# Fitting a minibinder to rhodocoxin

The starting design was a helical minibinder of 74 residues, set against rhodocoxin from Actinomycetes.

Target sequence: MPKITYIAVDATETVLDLPVGTSLMRGALTNDVDGIVGQCGGFAQCATCHVYVDPEDLDRLAPMEEEEDGMLDFTVCARADNSRLGCQVKVTDALDGLVVRLPESQA

Starting binder sequence: QNVYRRPIVRVLQRLWMEREDPAVRRAQERIRRLFRANPEPDERVFREVLRIFREHGFYERARELIRAVRAALQ

Modelled complex:
């Protein structure tokens, strides 16, 4: 299983082995990782699953879709060039070792 | 955290649940561009969001926004 690292604002690192096809949001929720919510159930409608992708890993992700791009302007913490919605990033074998940082708050 | 961003975004996210309304979609696009250019909003950006709300007829949401920002600044 690909390993995904979530880094909380207090620098706590959580490394999860996630099944291919699981979203970063779902992986965090099912493993009780603090700092991600997913209020709309992963349809890119609520912007409460915001993550900052490690800049070294950013090029490994598929381009975001228009709906995700639009919603990233309405996250509680500021959008950055490495912002993604965790519900829109699905684990693949190519993402083994992916690192994301959680924002200070989602809502 | 920016004292304007959080309360503004929370009101906006509730309004965006109504985006099947064309007036809401038009306002969303204007505000998206404003926030893209101003990721750390200030009082000027807040007043511009209010102006956009009023131009699109969102009078109750404008009152809600004023209350939310006022509470955050206390």
């Amino acid at each position: 299983m690909p390993k995904i690292t979530y880094i909380a604002v207090d620098a706590t690192e959580t490394v999860l082995d996630l099944p291919v096809g699981t979203s970063l949001m779902r992986g965090a929720l099912t493993n009780d990782v603090d700092g991600i919510v997913g209020q709309c159930g992963g349809f890119a409608q609520c912007a409460t699953c915001h993550v900052y992708v490690d800049p070294e890993d950013l090029d490994r992700l598929a381009p975001m879709e228009e709906e995700e791009d639009g919603m990233l302007d309405f996250t509680v913490c500021a959008r950055a060039d490495n912002s993604r919605l965790g519900c829109q990033v699905k684990v693949t074998d190519a993402l083994d070792g992916l690192v994301v940082r959680l924002p200070e708050s989602q809502a | 955290q920016n004292v304007y961003r959080r309360p503004i975004v929370r009101v906006l996210q509730r309004l965006w649940m109504e985006r099947e309304d064309p007036a809401v979609r038009r306002a969303q696009e204007r505000i998206r561009r404003l926030f893209r250019a101003n990721p750390e909003p200030d009082e000027r950006v807040f007043r511009e969001v209010l102006r956009i709300f009023r131009e699109h007829g969102f009078y109750e949401r404008a009152r809600e926004l004023i209350r939310a920002v006022r509470a955050a600044l206390q």

The binder's first two helices met around the target's Phe74, which lay against binder residues Val9, Leu12, Trp16 and Gln28. From the first helix, Arg5 and Arg6 reached the target's loops. From the second, Arg32 and Arg36 faced an acidic patch formed by the target's Asp69 and Asp73.

All structures and outcomes here came from a structural model, so they are plausible predictions that no measurement has confirmed. Each design was made from the running best and compared with it.

## 1. Arginine 32 to lysine

With lysine at binder position 32, predicted binding fell. Arg32 had formed a salt bridge with the target's Asp73 while lying against Gly70 and Phe74. Lysine kept the charge but gave no reliable pose, suggesting that arginine's reach and flat guanidinium group also mattered.

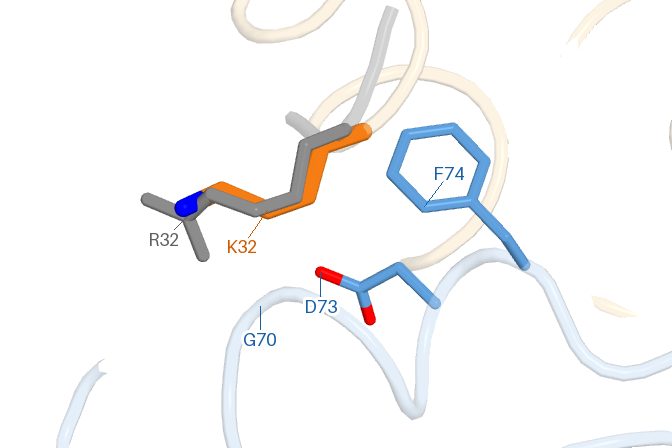
Arginine 32 (gray) to lysine (orange), with the target's Gly70, Asp73 and Phe74 in blue. Here and below, any dashes link polar atoms that lie close in one sampled model; the text counts only contacts that most of the models share.

## 2. Arginine 36 to leucine

I'd call leucine 36 a heavy loser for predicted binding. Arg36, on the second helix, had bridged to the target's Asp69 and Asp73, and without it the model could not place the binder with confidence. Facing carboxylates with a hydrocarbon probably cost more than was saved by removing the repulsion from the target's nearby Arg79.

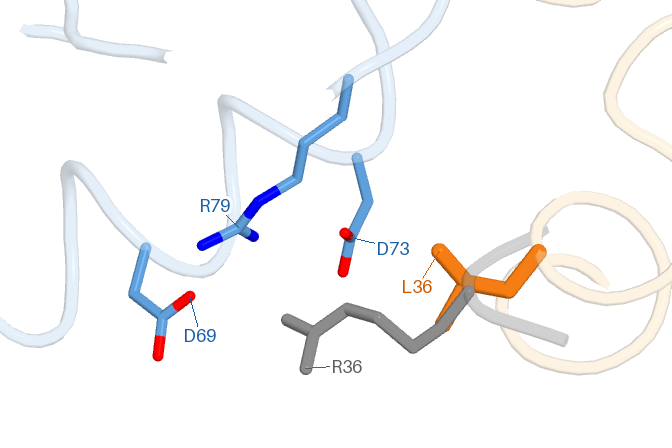
Arginine 36 to leucine, near the target's Asp69, Asp73 and Arg79.

## 3. Arginine 36 to glutamine

Predicted affinity after the swap to glutamine 36 was reduced, and the pose was again uncertain. Glutamine can donate hydrogen bonds, which may explain why it fared less badly than leucine, but it cannot replace the salt bridges.

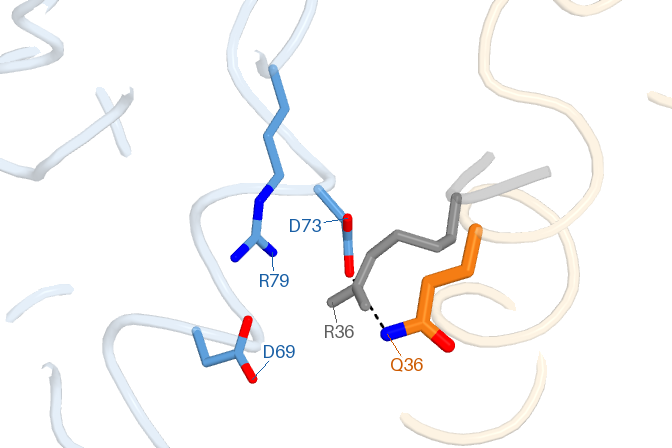
Arginine 36 to glutamine, beside the target's Asp69, Asp73 and Arg79.

## 4. Glutamine 1 to serine, valine 3 to proline, phenylalanine 35 to leucine

With these three swaps in place, computed binding stayed about level. Gln1's hydrogen bond to the target's Ser105 gave way to a glancing contact with Glu104. Position 3 remained off the interface, and position 35 still only brushed the target's Asp73. The binder's Glu40 newly met the target's Ala78, so a gain may have offset a loss. The starting design remained the running best.

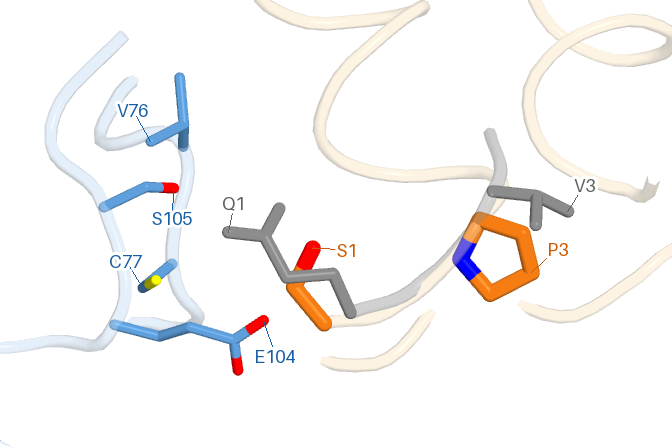
Glutamine 1 to serine and valine 3 to proline, with the target's Val76, Cys77, Glu104 and Ser105.

## 5. Arginine 5 to methionine

I'd call methionine 5 a major loser in the prediction. Arg5 had hydrogen-bonded to the target's backbone at Asp73, Thr75 and Val76 and rested on Cys77 and Ala78. Methionine is long and flexible but has no side-chain donor, which probably explains why no dependable pose emerged.

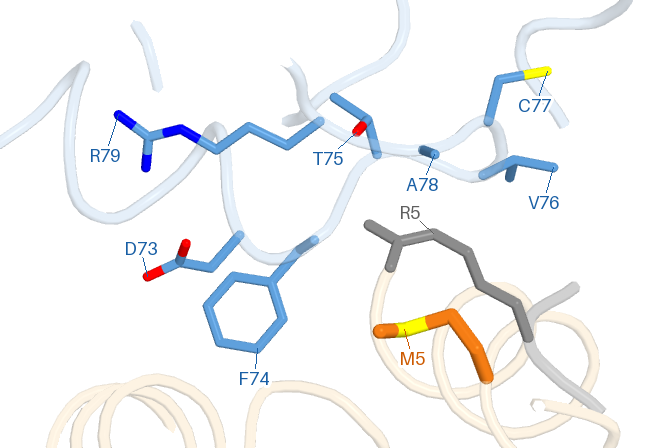
Arginine 5 to methionine, along the target's stretch from Asp73 to Arg79.

## 6. Arginine 32 to valine

Modelled affinity after the swap to valine 32 was greatly reduced, with no trustworthy pose. Short, uncharged and poorly suited to a helix, valine presumably gave up both the bridge to the target's Asp73 and much of the packing on Gly70 and Phe74.

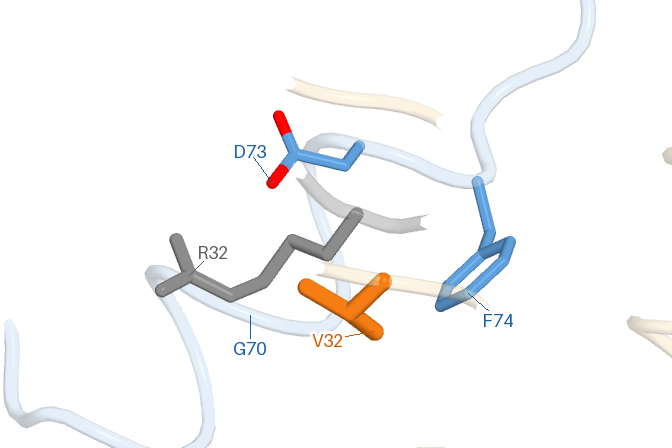
Arginine 32 to valine, opposite the target's Gly70, Asp73 and Phe74.

## 7. Valine 9 to leucine

With leucine at position 9, predicted binding fell sharply. Val9, on the first helix, had fitted against the target's Phe74 and Val76. Leucine is also hydrophobic, yet the binder found no clear placement, suggesting too little room for a longer side chain.

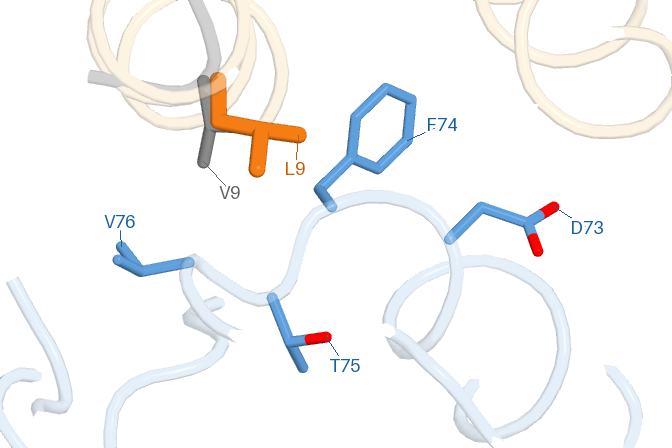
Valine 9 to leucine, by the target's Asp73, Phe74, Thr75 and Val76.

## 8. Glutamine 1 to proline

I'd call proline 1 a winner for predicted binding. The binder's first residue traded its hydrogen bond with the target's Ser105 for packing against Val76 and Glu104, where a compact, rigid ring may have settled more readily than a flexible amide. The binder's Val9 also reached the target's Thr75 and Trp16 reached Met71, although Gln28 lost its packing on Phe74. This design became the running best.

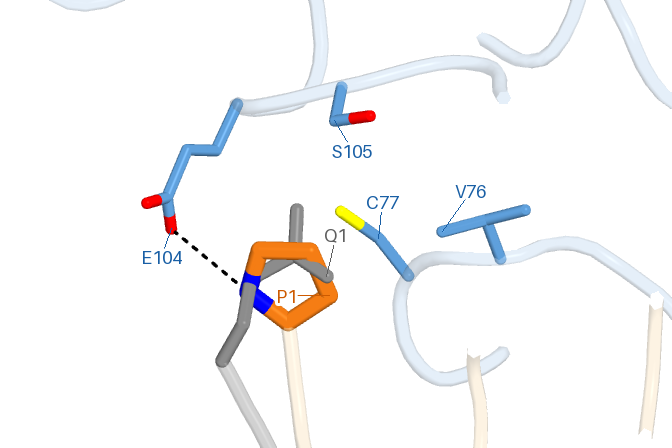
Glutamine 1 to proline, near the target's Val76, Cys77, Glu104 and Ser105.

## 9. Arginine 6 to tyrosine

Computed affinity after the swap to tyrosine 6 was much reduced. Arg6 had lain on the target's Val76 and hydrogen-bonded to Ser105 and the backbone of the terminal Ala107. Tyrosine yielded no convincing pose, perhaps because its stiff ring neither fitted the space nor reproduced those bonds.

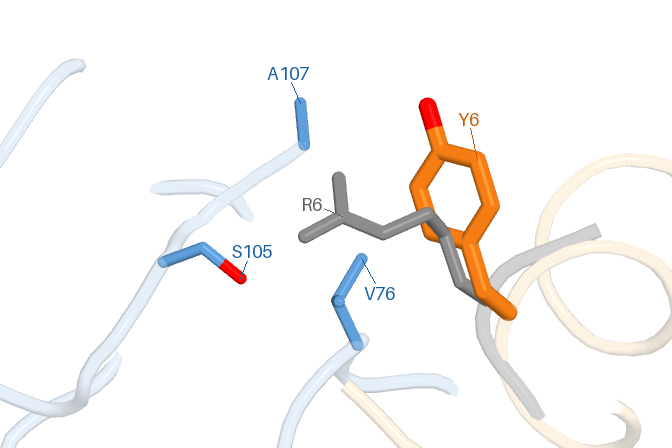
Arginine 6 to tyrosine, with the target's Val76, Ser105 and Ala107.

## 10. Arginine 6 to valine, arginine 19 to lysine, arginine 36 to alanine

With this trio in place, predicted binding fell and the pose became doubtful. Valine and alanine could not make the polar contacts of Arg6 and Arg36, while lysine kept the charge that had paired Arg19 with the target's Glu67. No one swap could be assigned the loss.

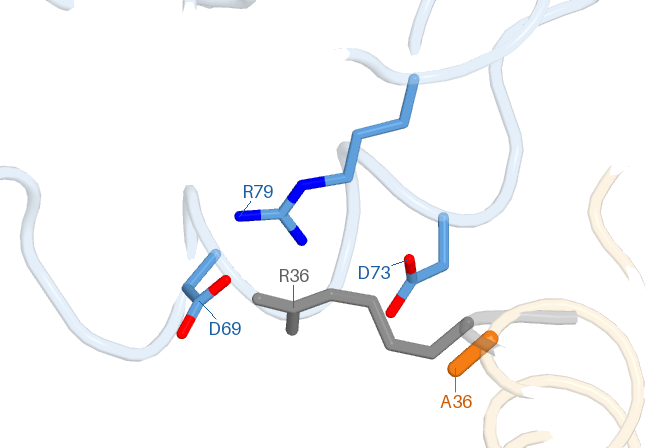
Arginine 36 to alanine, facing the target's Asp69, Asp73 and Arg79.

## 11. Valine 9 to serine

I'd call serine 9 neutral for predicted binding. Like valine, it touched the target's Phe74 and Val76, and it added hydrogen bonds to the backbone of Phe74 and Thr75. Meanwhile the binder's Pro1 lost its packing on Val76 and Arg5 its hydrogen bond there, possibly cancelling the gain. Valine stayed in the running best.

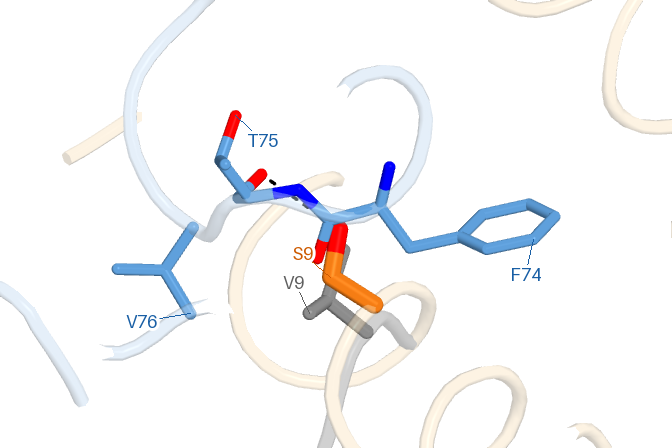
Valine 9 to serine, against the target's Phe74, Thr75 and Val76.

## 12. Arginine 5 to phenylalanine, arginine 6 to tyrosine, arginine 32 to isoleucine

Predicted affinity after these swaps was severely reduced, and no pose was credible. The arginines had bonded to the target's loop around Thr75, its tail and its acidic patch, respectively. Largely nonpolar replacements probably left those partners unsatisfied, though tyrosine 6 alone had already caused a large drop.

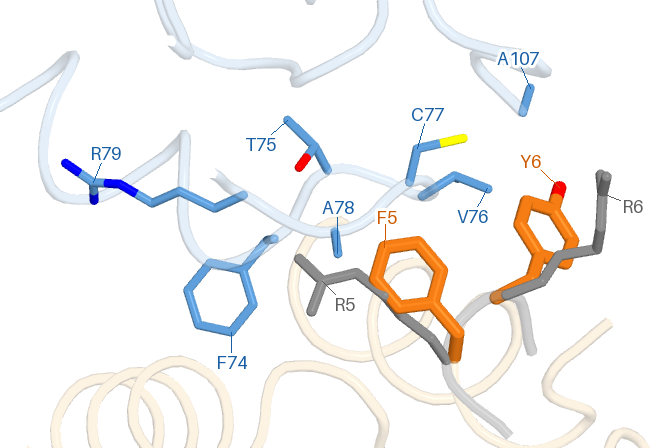
Arginine 5 to phenylalanine and arginine 6 to tyrosine, overlaid on the earlier pose beside the target's Phe74 to Arg79 and Ala107.

## 13. Valine 9 to tryptophan, tryptophan 16 to isoleucine, arginine 19 to leucine

With all three in place, modelled binding fell steeply, leaving the placement unresolved. Tryptophan brought great bulk to a position that had not tolerated leucine. The design also removed the ring that had covered the target's Met71 and Phe74, and the charge paired with Glu67. Any of these could have contributed.

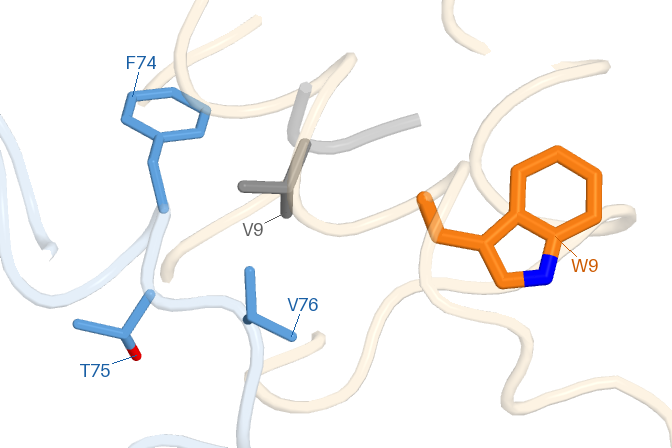
Valine 9 to tryptophan, superimposed on the earlier pose with the target's Phe74, Thr75 and Val76.

## 14. Phenylalanine 35 to leucine

I'd call leucine 35, tried alone, a winner in the prediction. Both side chains merely grazed the target's Asp73, so direct contacts did not explain the gain. The binder's Glu40 met the target's Ala78, as in design 4, while Arg5 stopped packing on Val76, hinting at a small shift in seating. The swap joined Pro1 in the running best.

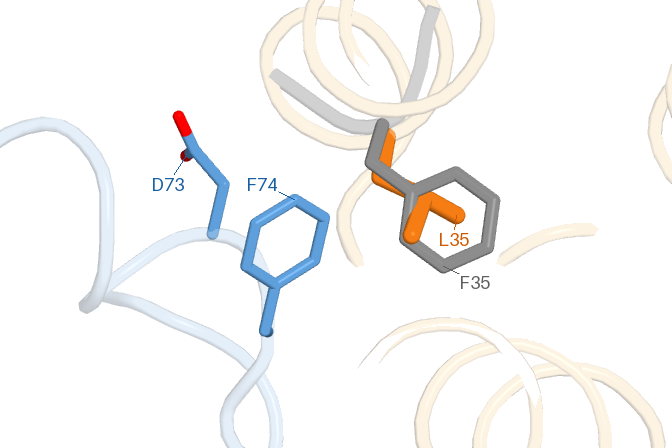
Phenylalanine 35 to leucine, near the target's Asp73 and Phe74.

## 15. Glutamate 40 to tryptophan

Predicted affinity after the swap to tryptophan 40 was essentially unchanged. Either side chain rested on the target's Ala78 from a binder loop, and Arg5 lost its hydrogen bond to the target's Val76 backbone. The large ring found no new partner, and glutamate was retained.

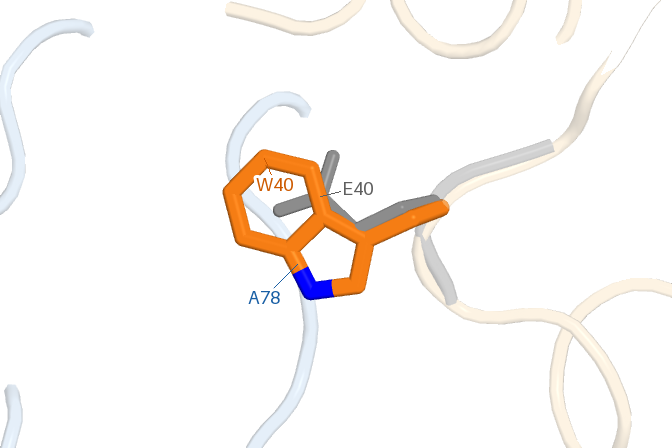
Glutamate 40 to tryptophan, beside the target's Ala78.

## 16. Proline 1 to valine, arginine 6 to glutamate, tryptophan 16 to leucine

With these swaps in place, computed binding fell. Val1 made a backbone hydrogen bond to the target's Glu104 but lacked proline's broad packing. Glu6 still touched Val76 without bonding to Ala107, and Leu16 kept Met71 but lost Phe74. The binder's Arg10 took over the bond to Ala107, evidently too little to offset the combined changes.

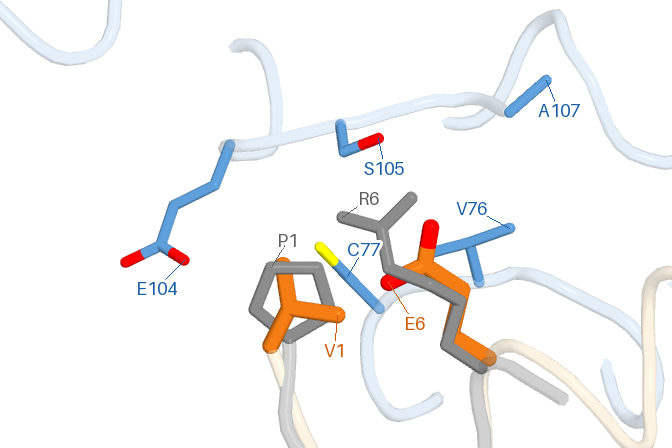
Proline 1 to valine and arginine 6 to glutamate, with the target's Val76, Cys77, Glu104, Ser105 and Ala107.

## 17. Glutamine 28 to leucine

I'd call leucine 28 a winner for modelled binding. This second-helix position only skimmed the target's Phe74 before and after, so the contacts offered no explanation. Leucine may have steadied the helix or given the ring a less polar neighbour. It was carried forward.

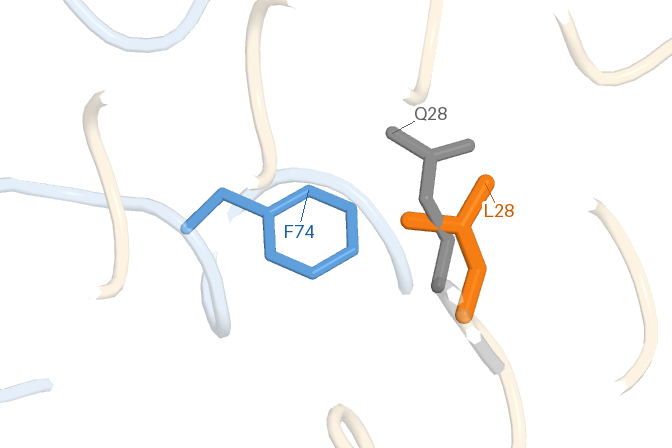
Glutamine 28 to leucine, next to the target's Phe74.

## 18. Arginine 63 to glutamate

Predicted affinity after the swap to glutamate 63 was about the same. Neither side chain on this fourth helix held any contact with the target, probably making the charge reversal immaterial. The running best kept arginine.

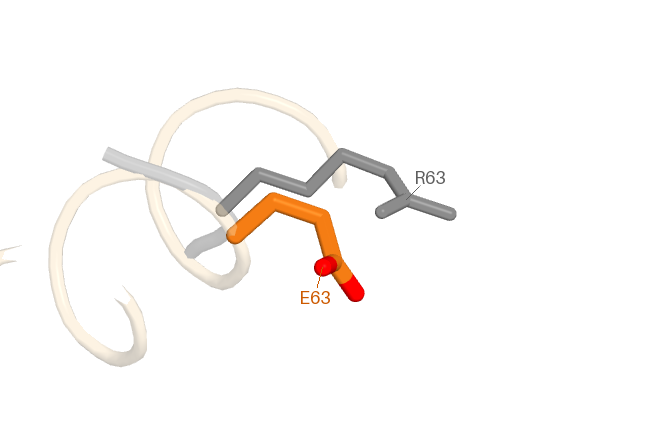
Arginine 63 to glutamate, with no target residue near enough to show.

## 19. Valine 9 to serine, leucine 12 to alanine, alanine 27 to valine

With these three in place, predicted binding rose. Ser9 again bonded to the target's backbone at Phe74 and Thr75, Ala12 still touched Phe74, and position 27 stayed off the interface. The binder's Gln13, Trp16 and Leu28 gained packing on the target's Ala47, Gly70 and Phe74, respectively, while Pro1 drew away from Val76 and Arg36 from Arg79.

Smaller side chains may have let the first helix sit closer. Serine alone had been neutral in an earlier background, so credit belonged to the set, which was kept.

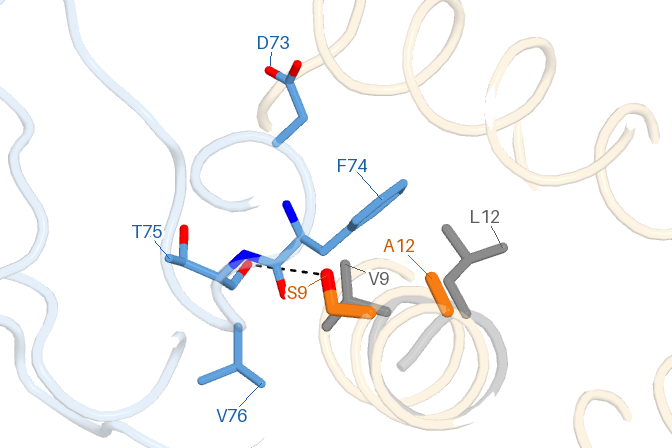
Valine 9 to serine and leucine 12 to alanine, against the target's Asp73, Phe74, Thr75 and Val76.

## The final design

Design 19 was the overall best, carrying Pro1, Ser9, Ala12, Val27, Leu28 and Leu35. Its predicted binding was far better than the start's, and its interface was modelled with confidence.

Final binder sequence: PNVYRRPISRVAQRLWMEREDPAVRRVLERIRRLLRANPEPDERVFREVLRIFREHGFYERARELIRAVRAALQ

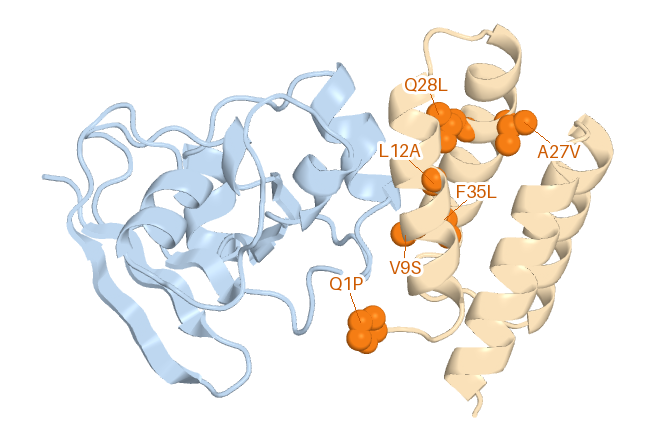
The final complex, with the target pale blue, the binder pale orange and side chains that differ from the start as orange spheres.

## What rhodocoxin wants from a binder

The predictions favor enclosing the target's Phe74 in a mostly nonpolar cradle, built here from binder residues Ala12, Trp16, Leu28, Ile31 and Leu35. Position 9 suited a small side chain, either valine or a serine able to bond to the target's backbone, and proline suited the binder's tip.

Around that cradle, they favor arginine at binder positions 5 and 6 for hydrogen bonds to the target's loop and tail, and at 32 and 36 for salt bridges to Asp69 and Asp73. Arg19 paired with the target's Glu67, though it was never tested alone.

The predictions argue against bulk at position 9 and against hydrophobic replacements for arginines 5, 6, 32 and 36. Even lysine at 32 and glutamine at 36 fell short, while the swaps at peripheral position 40 and distant position 63 made little difference.